# Computational notebook: a nanobody against a Mesorhizobium repair-coupling factor domain

The target is the transcription-repair-coupling factor C-terminal domain-containing protein from an unclassified Mesorhizobium.

Target sequence, numbered from its first residue: MLTAAARFHELGLDEHMKERGDDRSISEPAINLEFSGAFPSDYVPDATVRLNLYSRLQRFERAAEIDAFADELEDRFGAPPPETIMLIELARLKQAAAGAGIVRIGAGPAAIAIELAKLDSKLLARLQKHPDCSPREDRVIFKIATTPGPGRLRAARKLVDLCRAATT

Starting nanobody, numbered sequentially rather than by an antibody scheme: EVQLQASGGGLVQPGGSLRLSCAASGITISSYYMSWYRQAPGKQREVVATISRRGKTRYQDSVEGRFTISRDMAKNTVYLQMNSLKPEDTAVYFCNAYDLRGGGEEYWGQGTQVTVSS

This is the structural model for those sequences.
């Protein structure tokens, strides 16, 4: 039988759990899925423009801002490549997580961990009905095997939506 | 239920042409980024062409000028016109729909085989 520490390490969650500090914020959740996207130079050639686009994307708090930004990209640069779609989707995940009261999402090869500002008894009872879900104190661990990329992002989004549904 | 039904593959000689079709049901294609991907034996699946919700297109460098992605909104169908086919274009081709409106919905069609034989 694996110890709790050995199981934590086996799931690849130990690095993400070490970042649990007092700086948690509902309005600016920490998202680390062990991958990111990009504005490639063959899509946005000017490096200064790319830096400005990254900075703007990080600041959005509302879905409408992200939607308008996506429309702007299409107008200025054409259909986005997959790497840029991933950047936009990560921003949407961050916004959705904020709306669900999530302060941190971490992912590794075997699990996704979601830390909530409040894990009340109603939310806990709903989440405990899931077979792959292991609630602990202020977080929930979902045993889902993923690799970095779109599949992990989609898995994380489904879990965020699950947490949001439970708060109403 | 969302379904993407890809068709139009086949065997063709180098220099030939094929037109792939992807008939969508359960979604409206103008609300999605519609793409064609391909996967050759032993290789990773790669994007070949994309048409955005607003009709903007993007192509992989190796097919630009030879392939054209288009759509027919009345038939809710996406096409890939493939001209000047090369043996390197031999692959299974897949239709993909991706929703950027939060939720990250993604749908895949069944593959259709394209074989360019010299």

Every structure, gain, loss and neutral result described here is a computational estimate, not a measurement.

## p.Tyr98Phe + p.Leu100Trp

Both changes fell in CDR3 of the starting design. Tyr98 packed on target Ile85. Leu100 packed on target Ile85 and Glu89, and its backbone hydrogen-bonded to target Arg92. The pair kept position 98 aromatic and made position 100 much larger.

The design was a poorer predicted binder than the start, which remained the incumbent. The model gave no dependable placement for either new side chain. Tryptophan's bulk may have been hard to fit beside Ile85 and Glu89, but the two changes were not separated.

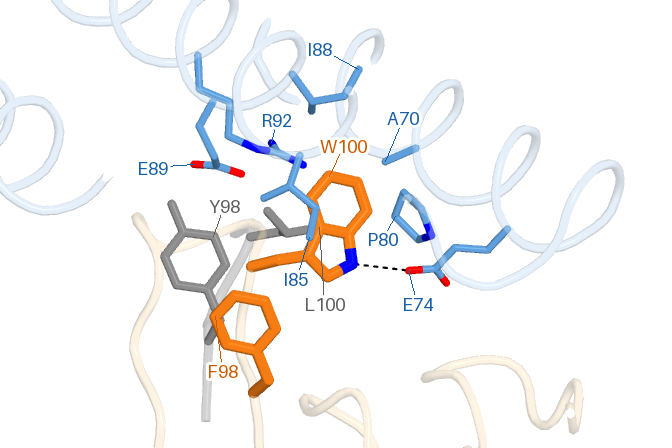
Close-up of p.Tyr98Phe + p.Leu100Trp, with old side chains gray, new ones orange and target residues, including Ile85, Glu89 and Arg92, blue. Only one of the repeated predictions is pictured each time, with dashes for its possible hydrogen bonds; only those that persist from model to model count as bonds in the text.

## p.Lys56Arg + p.Arg58Tyr

These changes were in CDR2. Lys56 packed on target Gly78. Arg58 formed a salt bridge with target Asp42 and packed on target Ala79 and Pro81. Position 56 kept its positive charge, while position 58 exchanged charge for an aromatic ring.

Predicted affinity fell sharply, and the start stayed the incumbent. The new contacts could not be read reliably. A likely reason is the lost charge at position 58, since tyrosine cannot form a salt bridge with Asp42.

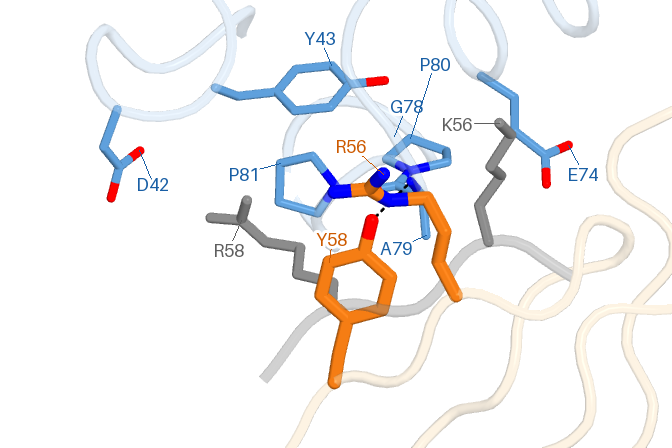
Close-up of p.Lys56Arg + p.Arg58Tyr, with target Asp42, Gly78, Ala79 and Pro81 among the residues drawn.

## p.Tyr33Val + p.Glu106His

In CDR1, Tyr33 hydrogen-bonded to target Glu74 and packed on target Pro80. In CDR3, Glu106 sat at the margin, only lightly touching target Arg154. The new pair put a small aliphatic side chain at 33 and an imidazole at 106.

The combination was predicted to be harmful, so the start was kept. Its pose was too uncertain to assign new contacts. Valine has no polar side-chain group to replace tyrosine's hydrogen bond to Glu74, which may explain part of the loss.

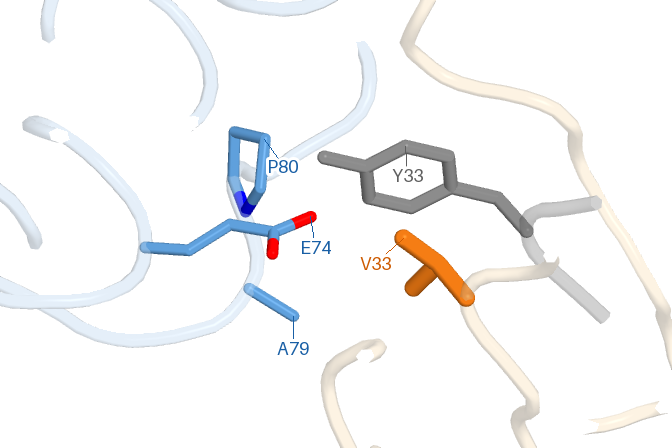
Close-up of p.Tyr33Val, with target Glu74, Ala79 and Pro80.

## p.Arg54Leu

This single change was in CDR2. Arg54 packed on target Glu74 and formed a salt bridge with target Asp75. Leucine kept some bulk but carried neither charge nor polarity.

The modelled interface deteriorated, and the start again remained the incumbent. No trustworthy position emerged for Leu54. The probable problem was a greasy side chain facing an acidic patch, where it could neither pair with a charge nor hydrogen-bond.

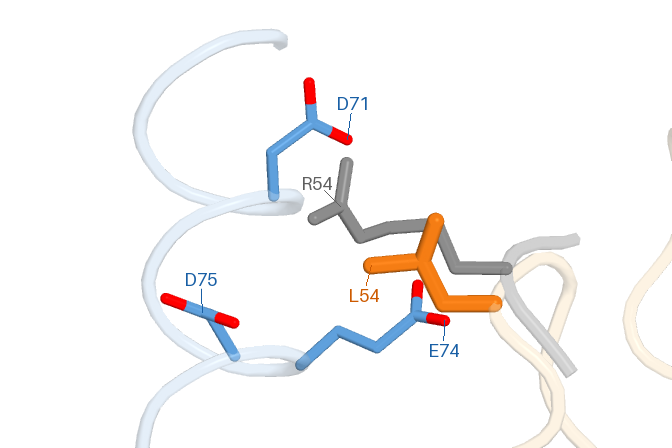
Close-up of p.Arg54Leu, with target Asp71, Glu74 and Asp75.

## p.Leu100Asp + p.Arg101Lys

The next design returned to CDR3. Leu100 still had its packing on target Ile85 and Glu89 and its backbone hydrogen bond to target Arg92. Neighboring Arg101 made only marginal contact with Arg92. The changes introduced an acid at 100 and kept a positive charge at 101.

This was a far better predicted binder and became the new incumbent, carrying both changes. Asp100 kept the backbone bond and added a salt bridge with target Arg92, despite lying near the like-charged Glu89. Lys101 packed on Arg92 and formed a salt bridge with target Asp67. Ser52 lost its packing on target Ala79. The new charge pairs probably helped, though their separate shares are unknown.

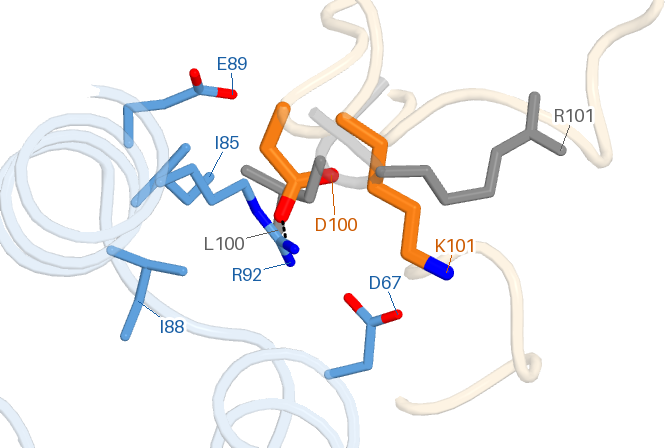
Close-up of p.Leu100Asp + p.Arg101Lys, with target Asp67, Glu89 and Arg92 among the residues drawn.

## p.Arg58Thr + p.Asp100Tyr

Arg58 in CDR2 held its salt bridge with target Asp42 and packed on target Tyr43, Ala79 and Pro81. Asp100 in CDR3 had the salt bridge and backbone hydrogen bond to target Arg92. Threonine shortened the first side chain, and tyrosine enlarged the second; both removed charge.

The pair was predicted to be strongly deleterious, leaving the incumbent unchanged. The modelled contacts were not dependable. Losing two charged partners is a reasonable explanation, but the blame cannot be divided.

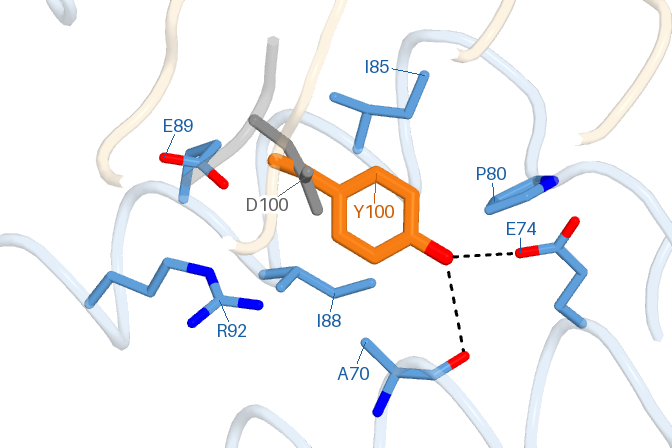
Close-up of p.Asp100Tyr, with target Ile85, Glu89 and Arg92 among the residues drawn.

## p.Thr57Ala + p.Gly104Arg

Here the old residues worked through their backbones. Thr57 in CDR2 bonded backbone to backbone with target Ala79, and Gly104 in CDR3 made a backbone hydrogen bond to target Arg154. Alanine trimmed position 57, while arginine added length and positive charge at 104.

Predicted affinity dropped heavily, and the incumbent stood. The arrangement of the new residues remained unclear. A large, positive side chain near target Arg154 may have been unwelcome; the effect of Thr57Ala alone is unknown.

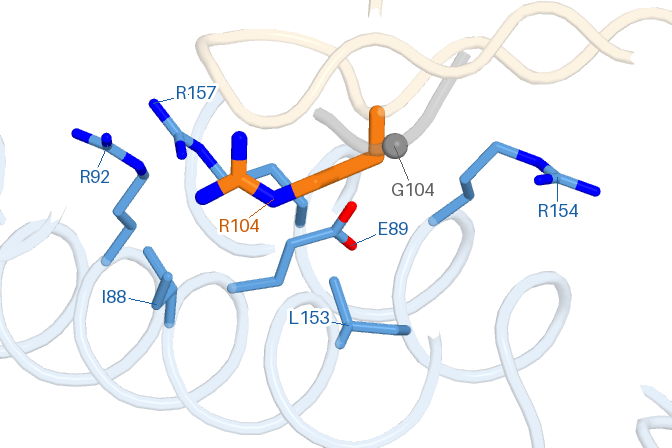
Close-up of p.Gly104Arg, with target Glu89, Leu153, Arg154 and Arg157 among the residues drawn.

## p.Lys56Arg + p.Arg58Asn

In the incumbent, Lys56 packed on target Glu74. Arg58 kept its salt bridge with target Asp42 and its packing on target Tyr43, Ala79 and Pro81. This pair preserved charge at 56 and replaced it with a smaller polar group at 58.

The result was a poorer predicted binder, and neither change was carried forward. Arg56 packed on target Glu74 and Gly78 and gained a salt bridge with target Asp75. Asn58 hydrogen-bonded to the backbone of Ala79 and packed there, but lost the other contacts. The gain at 56 apparently did not offset the lost charge and reach at 58.

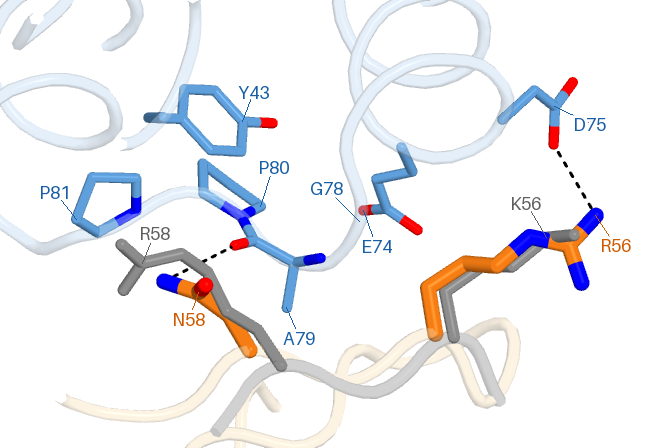
Close-up of p.Lys56Arg + p.Arg58Asn, with target Tyr43, Glu74, Asp75 and Ala79 among the residues drawn.

## p.Tyr98Met

This change stood alone in CDR3. Tyr98 packed on target Ile85, Met86 and Glu89. Methionine replaced its aromatic ring with a flexible, unbranched hydrophobic chain.

The modelled interface improved, and Met98 joined the incumbent. Met98 itself packed only on Ile85. Lys101 and Gly102 gained backbone hydrogen bonds to target Glu89, but the salt bridges from Asp100 to Arg92 and Lys101 to Asp67 disappeared, as did the Thr57 backbone bond. Asp99 also came near like-charged Glu89. This mixed exchange does not clearly explain the gain.

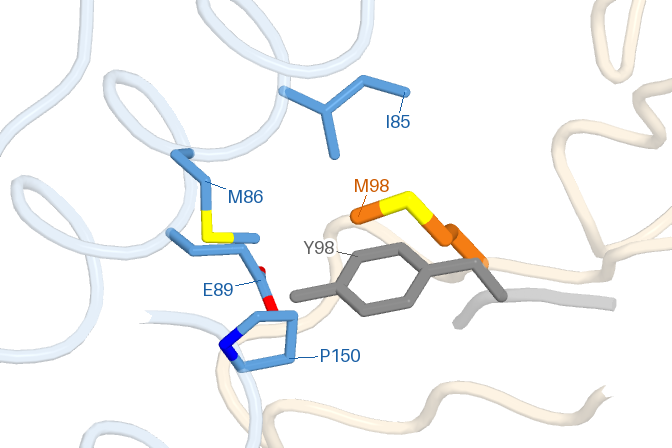
Close-up of p.Tyr98Met, with target Ile85, Met86, Glu89 and Pro150.

## p.Asp100Gly + p.Gly102Arg

Asp100 now contacted target Arg92 through a backbone hydrogen bond. Gly102 made backbone hydrogen bonds to target Glu89 and Arg157. The design removed a side chain at 100 and placed a long, positive one at 102.

It was predicted to be harmful, so the incumbent persisted. Gly100 retained its backbone bond, but Arg102 was left with only faint contact to Glu89 and Arg157. Thr57 regained its bond to Ala79, Asp99 moved away from Glu89, and Glu106 lost its packing on target Pro150. The missing backbone bonds at 102 may have mattered most.

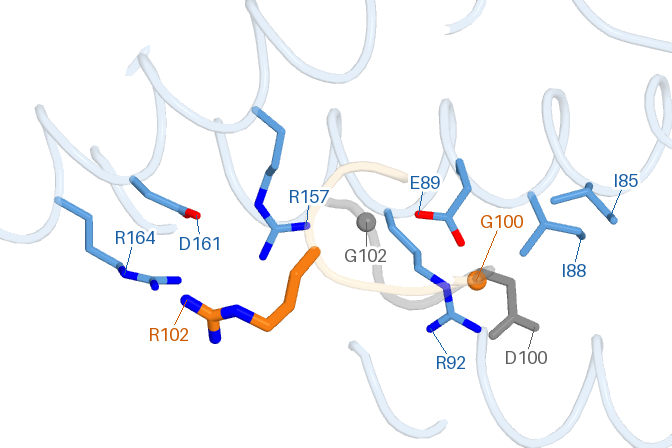
Close-up of p.Asp100Gly + p.Gly102Arg, with target Glu89, Arg92 and Arg157 among the residues drawn.

## p.Tyr33Ser + p.Gly102Ala

Tyr33 hydrogen-bonded to target Glu74 and packed on target Pro80 and Ile85. Gly102 still made its two backbone bonds, to Glu89 and Arg157. Serine kept a hydroxyl at 33 without the ring; alanine added one methyl group at 102.

The predicted interface deteriorated greatly, and the incumbent was retained. No settled set of replacement contacts was available. Serine's small size probably cost the packing tyrosine supplied, although Gly102Ala may also have contributed.

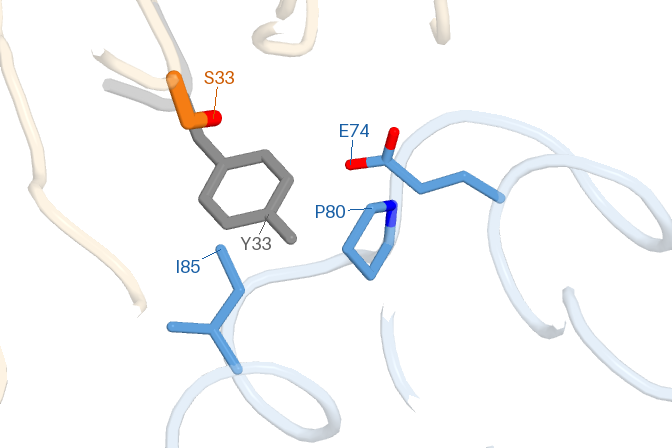
Close-up of p.Tyr33Ser, with target Glu74, Pro80 and Ile85.

## p.Arg58Tyr + p.Gly102Arg

Arg58 again linked to target Asp42 and packed on Tyr43, Ala79 and Pro81, while Gly102 held its backbone bonds to Glu89 and Arg157. The changes swapped a charge for a ring in CDR2 and added a large charged side chain in CDR3.

This was a much poorer predicted binder, so the incumbent remained. Tyr58 hydrogen-bonded to target Glu74 and packed on Glu74, Gly78 and Ala79. Lys56 gained a salt bridge with Asp75. Against that, Arg102 lost both backbone bonds, Gly104 lost one to Glu89, Tyr33 left Ile85, and Glu106 left Pro150. The new contacts seemingly could not repay the lost Asp42 pairing and CDR3 bonds.

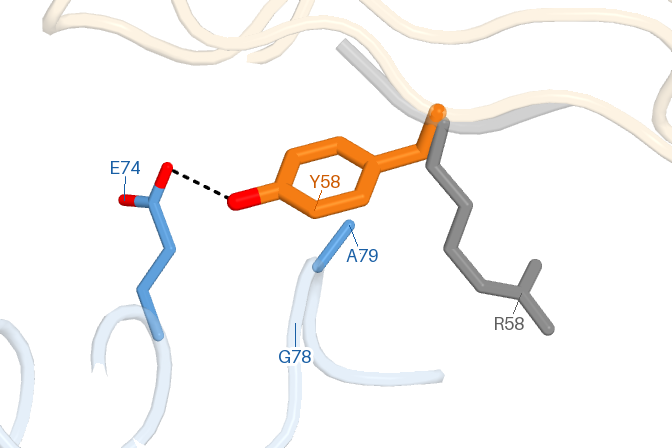
Close-up of p.Arg58Tyr, with the old binder laid onto the new pose and target Glu74, Gly78 and Ala79 drawn.

## p.Ser52Tyr + p.Glu105Asp

Ser52 in CDR2 hydrogen-bonded to target Glu74 and packed on target Ala79. Glu105 in CDR3 lay at the edge, with slight contact to target Arg154. Tyrosine greatly enlarged position 52; aspartate shortened 105 while keeping its negative charge.

Predicted affinity fell by a large margin, and the incumbent was unchanged. The model did not resolve the new contacts with confidence. Tyrosine's extra size at a closely packed position is the likelier cause, but this remains an inference from a paired change.

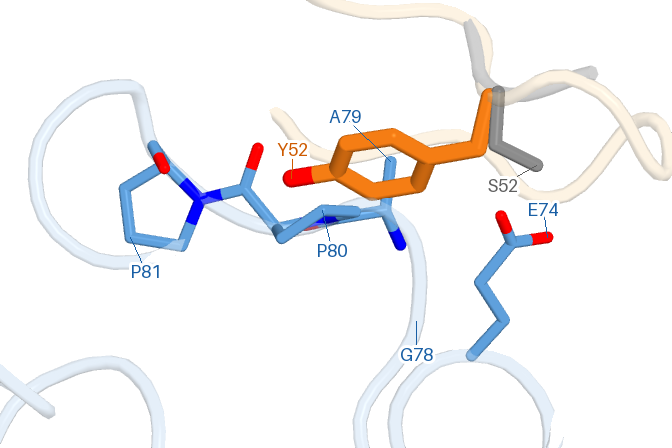
Close-up of p.Ser52Tyr, with the variant laid onto the earlier design's pose and target Glu74, Ala79 and Pro80 among the residues drawn.

## p.Arg58Tyr + p.Asp100Ile

Arg58 had the same salt bridge with target Asp42 and packing on Tyr43, Ala79 and Pro81. Asp100 made its backbone hydrogen bond to target Arg92. One change introduced an aromatic ring at 58, and the other a branched hydrophobic side chain at 100.

The design was predicted to be highly deleterious and was not carried forward. Its new contacts were too uncertain to interpret. Removing both charges may have hurt, particularly the one opposite Asp42.

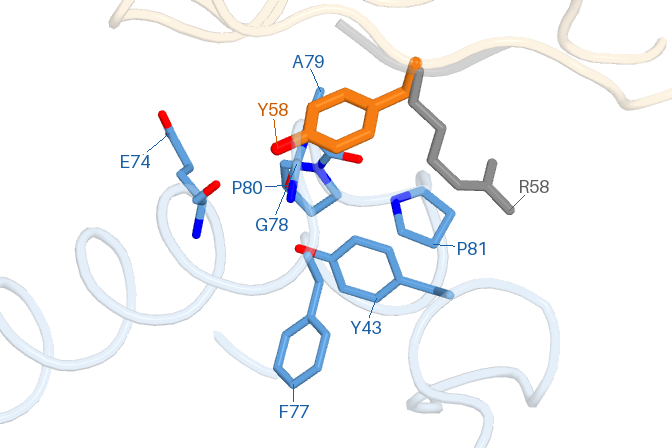
Close-up of p.Arg58Tyr, with the variant laid onto the earlier design's pose and target Tyr43, Glu74, Ala79 and Pro81 among the residues drawn.

## p.Arg54Asn + p.Gly103Asn

Arg54 formed salt bridges with target Asp71 and Asp75, packed on Asp71, and hydrogen-bonded to its backbone. In CDR3, Gly103 only skimmed target Glu89, Leu153, Arg154 and Arg157. The pair placed a short, neutral polar side chain at each position.

The combination was predicted to be beneficial and became the new incumbent. Asn54 hydrogen-bonded to target Asp71 and Glu74, while Asn103 hydrogen-bonded to target Arg157. Lys56 took up a salt bridge with Asp75, Thr57 regained its backbone bond to Ala79, and Met98 moved from Ile85 to Glu89. The added polar contacts probably compensated for Arg54's lost charge.

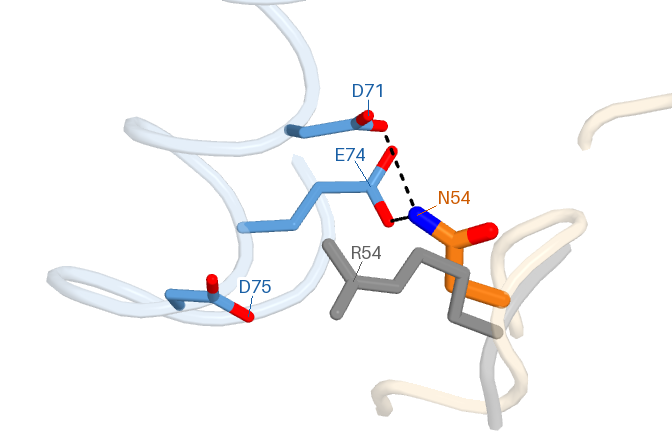
Close-up of p.Arg54Asn, with target Asp71, Glu74 and Asp75.

## p.Asn54Tyr

This change tested position 54 alone. Asn54 had hydrogen bonds to target Asp71 and Glu74; tyrosine brought a much larger aromatic side chain.

The modelled interface deteriorated severely, leaving the incumbent in place. The binder shifted, and Tyr54 found no lasting contact with the target. Tyr33 lost its hydrogen bond to Glu74, Thr50 its packing on Ala79, and Lys56 its salt bridge with Asp75. Tyrosine was probably too bulky for this spot.

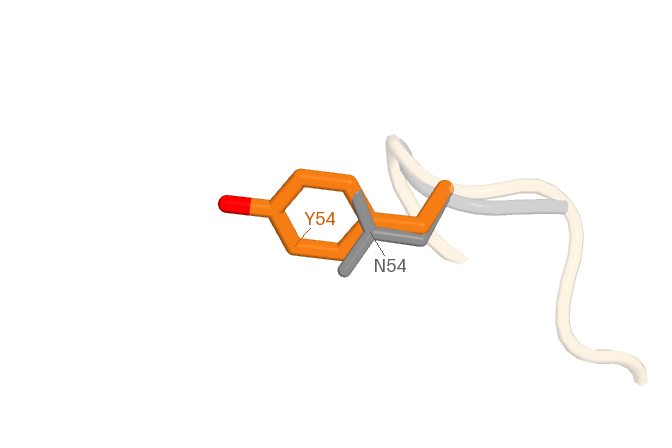
Close-up of p.Asn54Tyr, with the old binder laid onto the new pose and no target residue close enough to be drawn.

## p.Asn54Asp + p.Asn103Asp

Asn54 bonded to target Asp71 and Glu74, and Asn103 to target Arg157. Both changes kept the side chains nearly the same size but made them negatively charged.

Together they were predicted to be very harmful, and the incumbent was retained. Asp54 faced like charges on Asp71 and Glu74, while Asp103 lay near like-charged Glu89. Thr57 lost its backbone bond to Ala79, and Met98 exchanged Glu89 and Pro150 for Ile85. Charge repulsion is the likely reason.

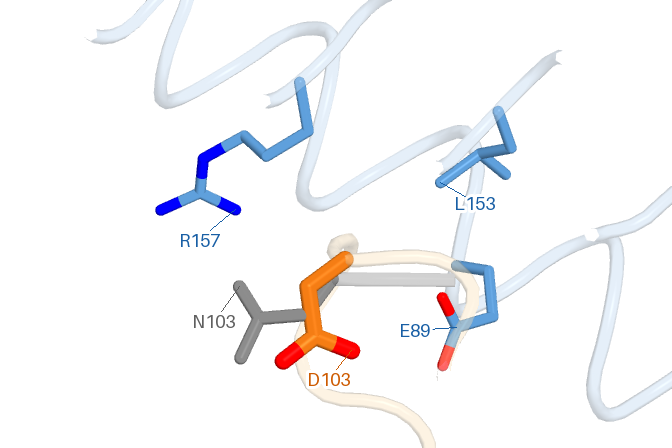
Close-up of p.Asn103Asp, with target Glu89, Leu153 and Arg157.

## The best design

The last incumbent was the overall best, and a far better predicted binder than the start. It carried p.Arg54Asn, p.Tyr98Met, p.Leu100Asp, p.Arg101Lys and p.Gly103Asn.

Final nanobody: EVQLQASGGGLVQPGGSLRLSCAASGITISSYYMSWYRQAPGKQREVVATISRNGKTRYQDSVEGRFTISRDMAKNTVYLQMNSLKPEDTAVYFCNAMDDKGNGEEYWGQGTQVTVSS

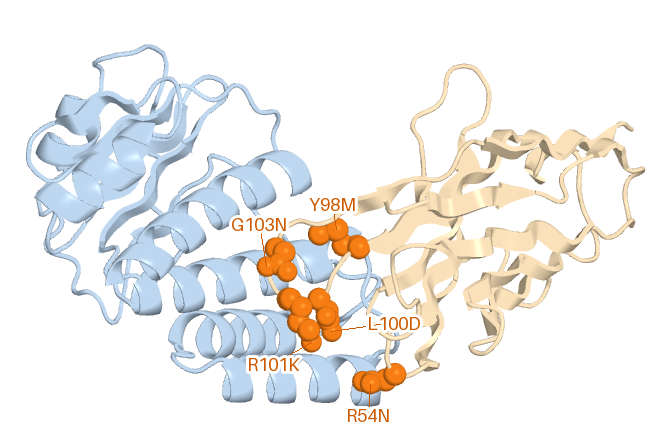
The whole final complex, with the target pale blue, the binder pale orange and the side chains that differ from the start shown as orange spheres.

## What this target wants from a binder

The predictions favor a CDR2 that answers the target's acidic patch. Arg58 appears worth keeping: it pairs with target Asp42 and packs nearby, and every design replacing it ranked lower, though always alongside another change. Lys56 can pair with Asp75. Position 54 favors a small, neutral, hydrogen-bonding side chain; leucine and tyrosine each fared poorly alone, and aspartate did so in a pair.

Tyr33 suits a site needing both polarity and packing, while Ser52 seems to need to stay small. Both lessons rest on paired changes.

In CDR3, methionine at 98 was favored on its own. Aspartate at 100 arrived with Lys101 in a large gain, and later replacements at 100 all accompanied losses, again in pairs. Gly102 and Gly104 contribute backbone hydrogen bonds, so side chains there are a risk. Asn103 may help by bonding to target Arg157.

Above all, the predictions advise against adding negative charge beside Asp71, Glu74 or Glu89, putting bulk at position 54, or giving up the positive charge opposite Asp42.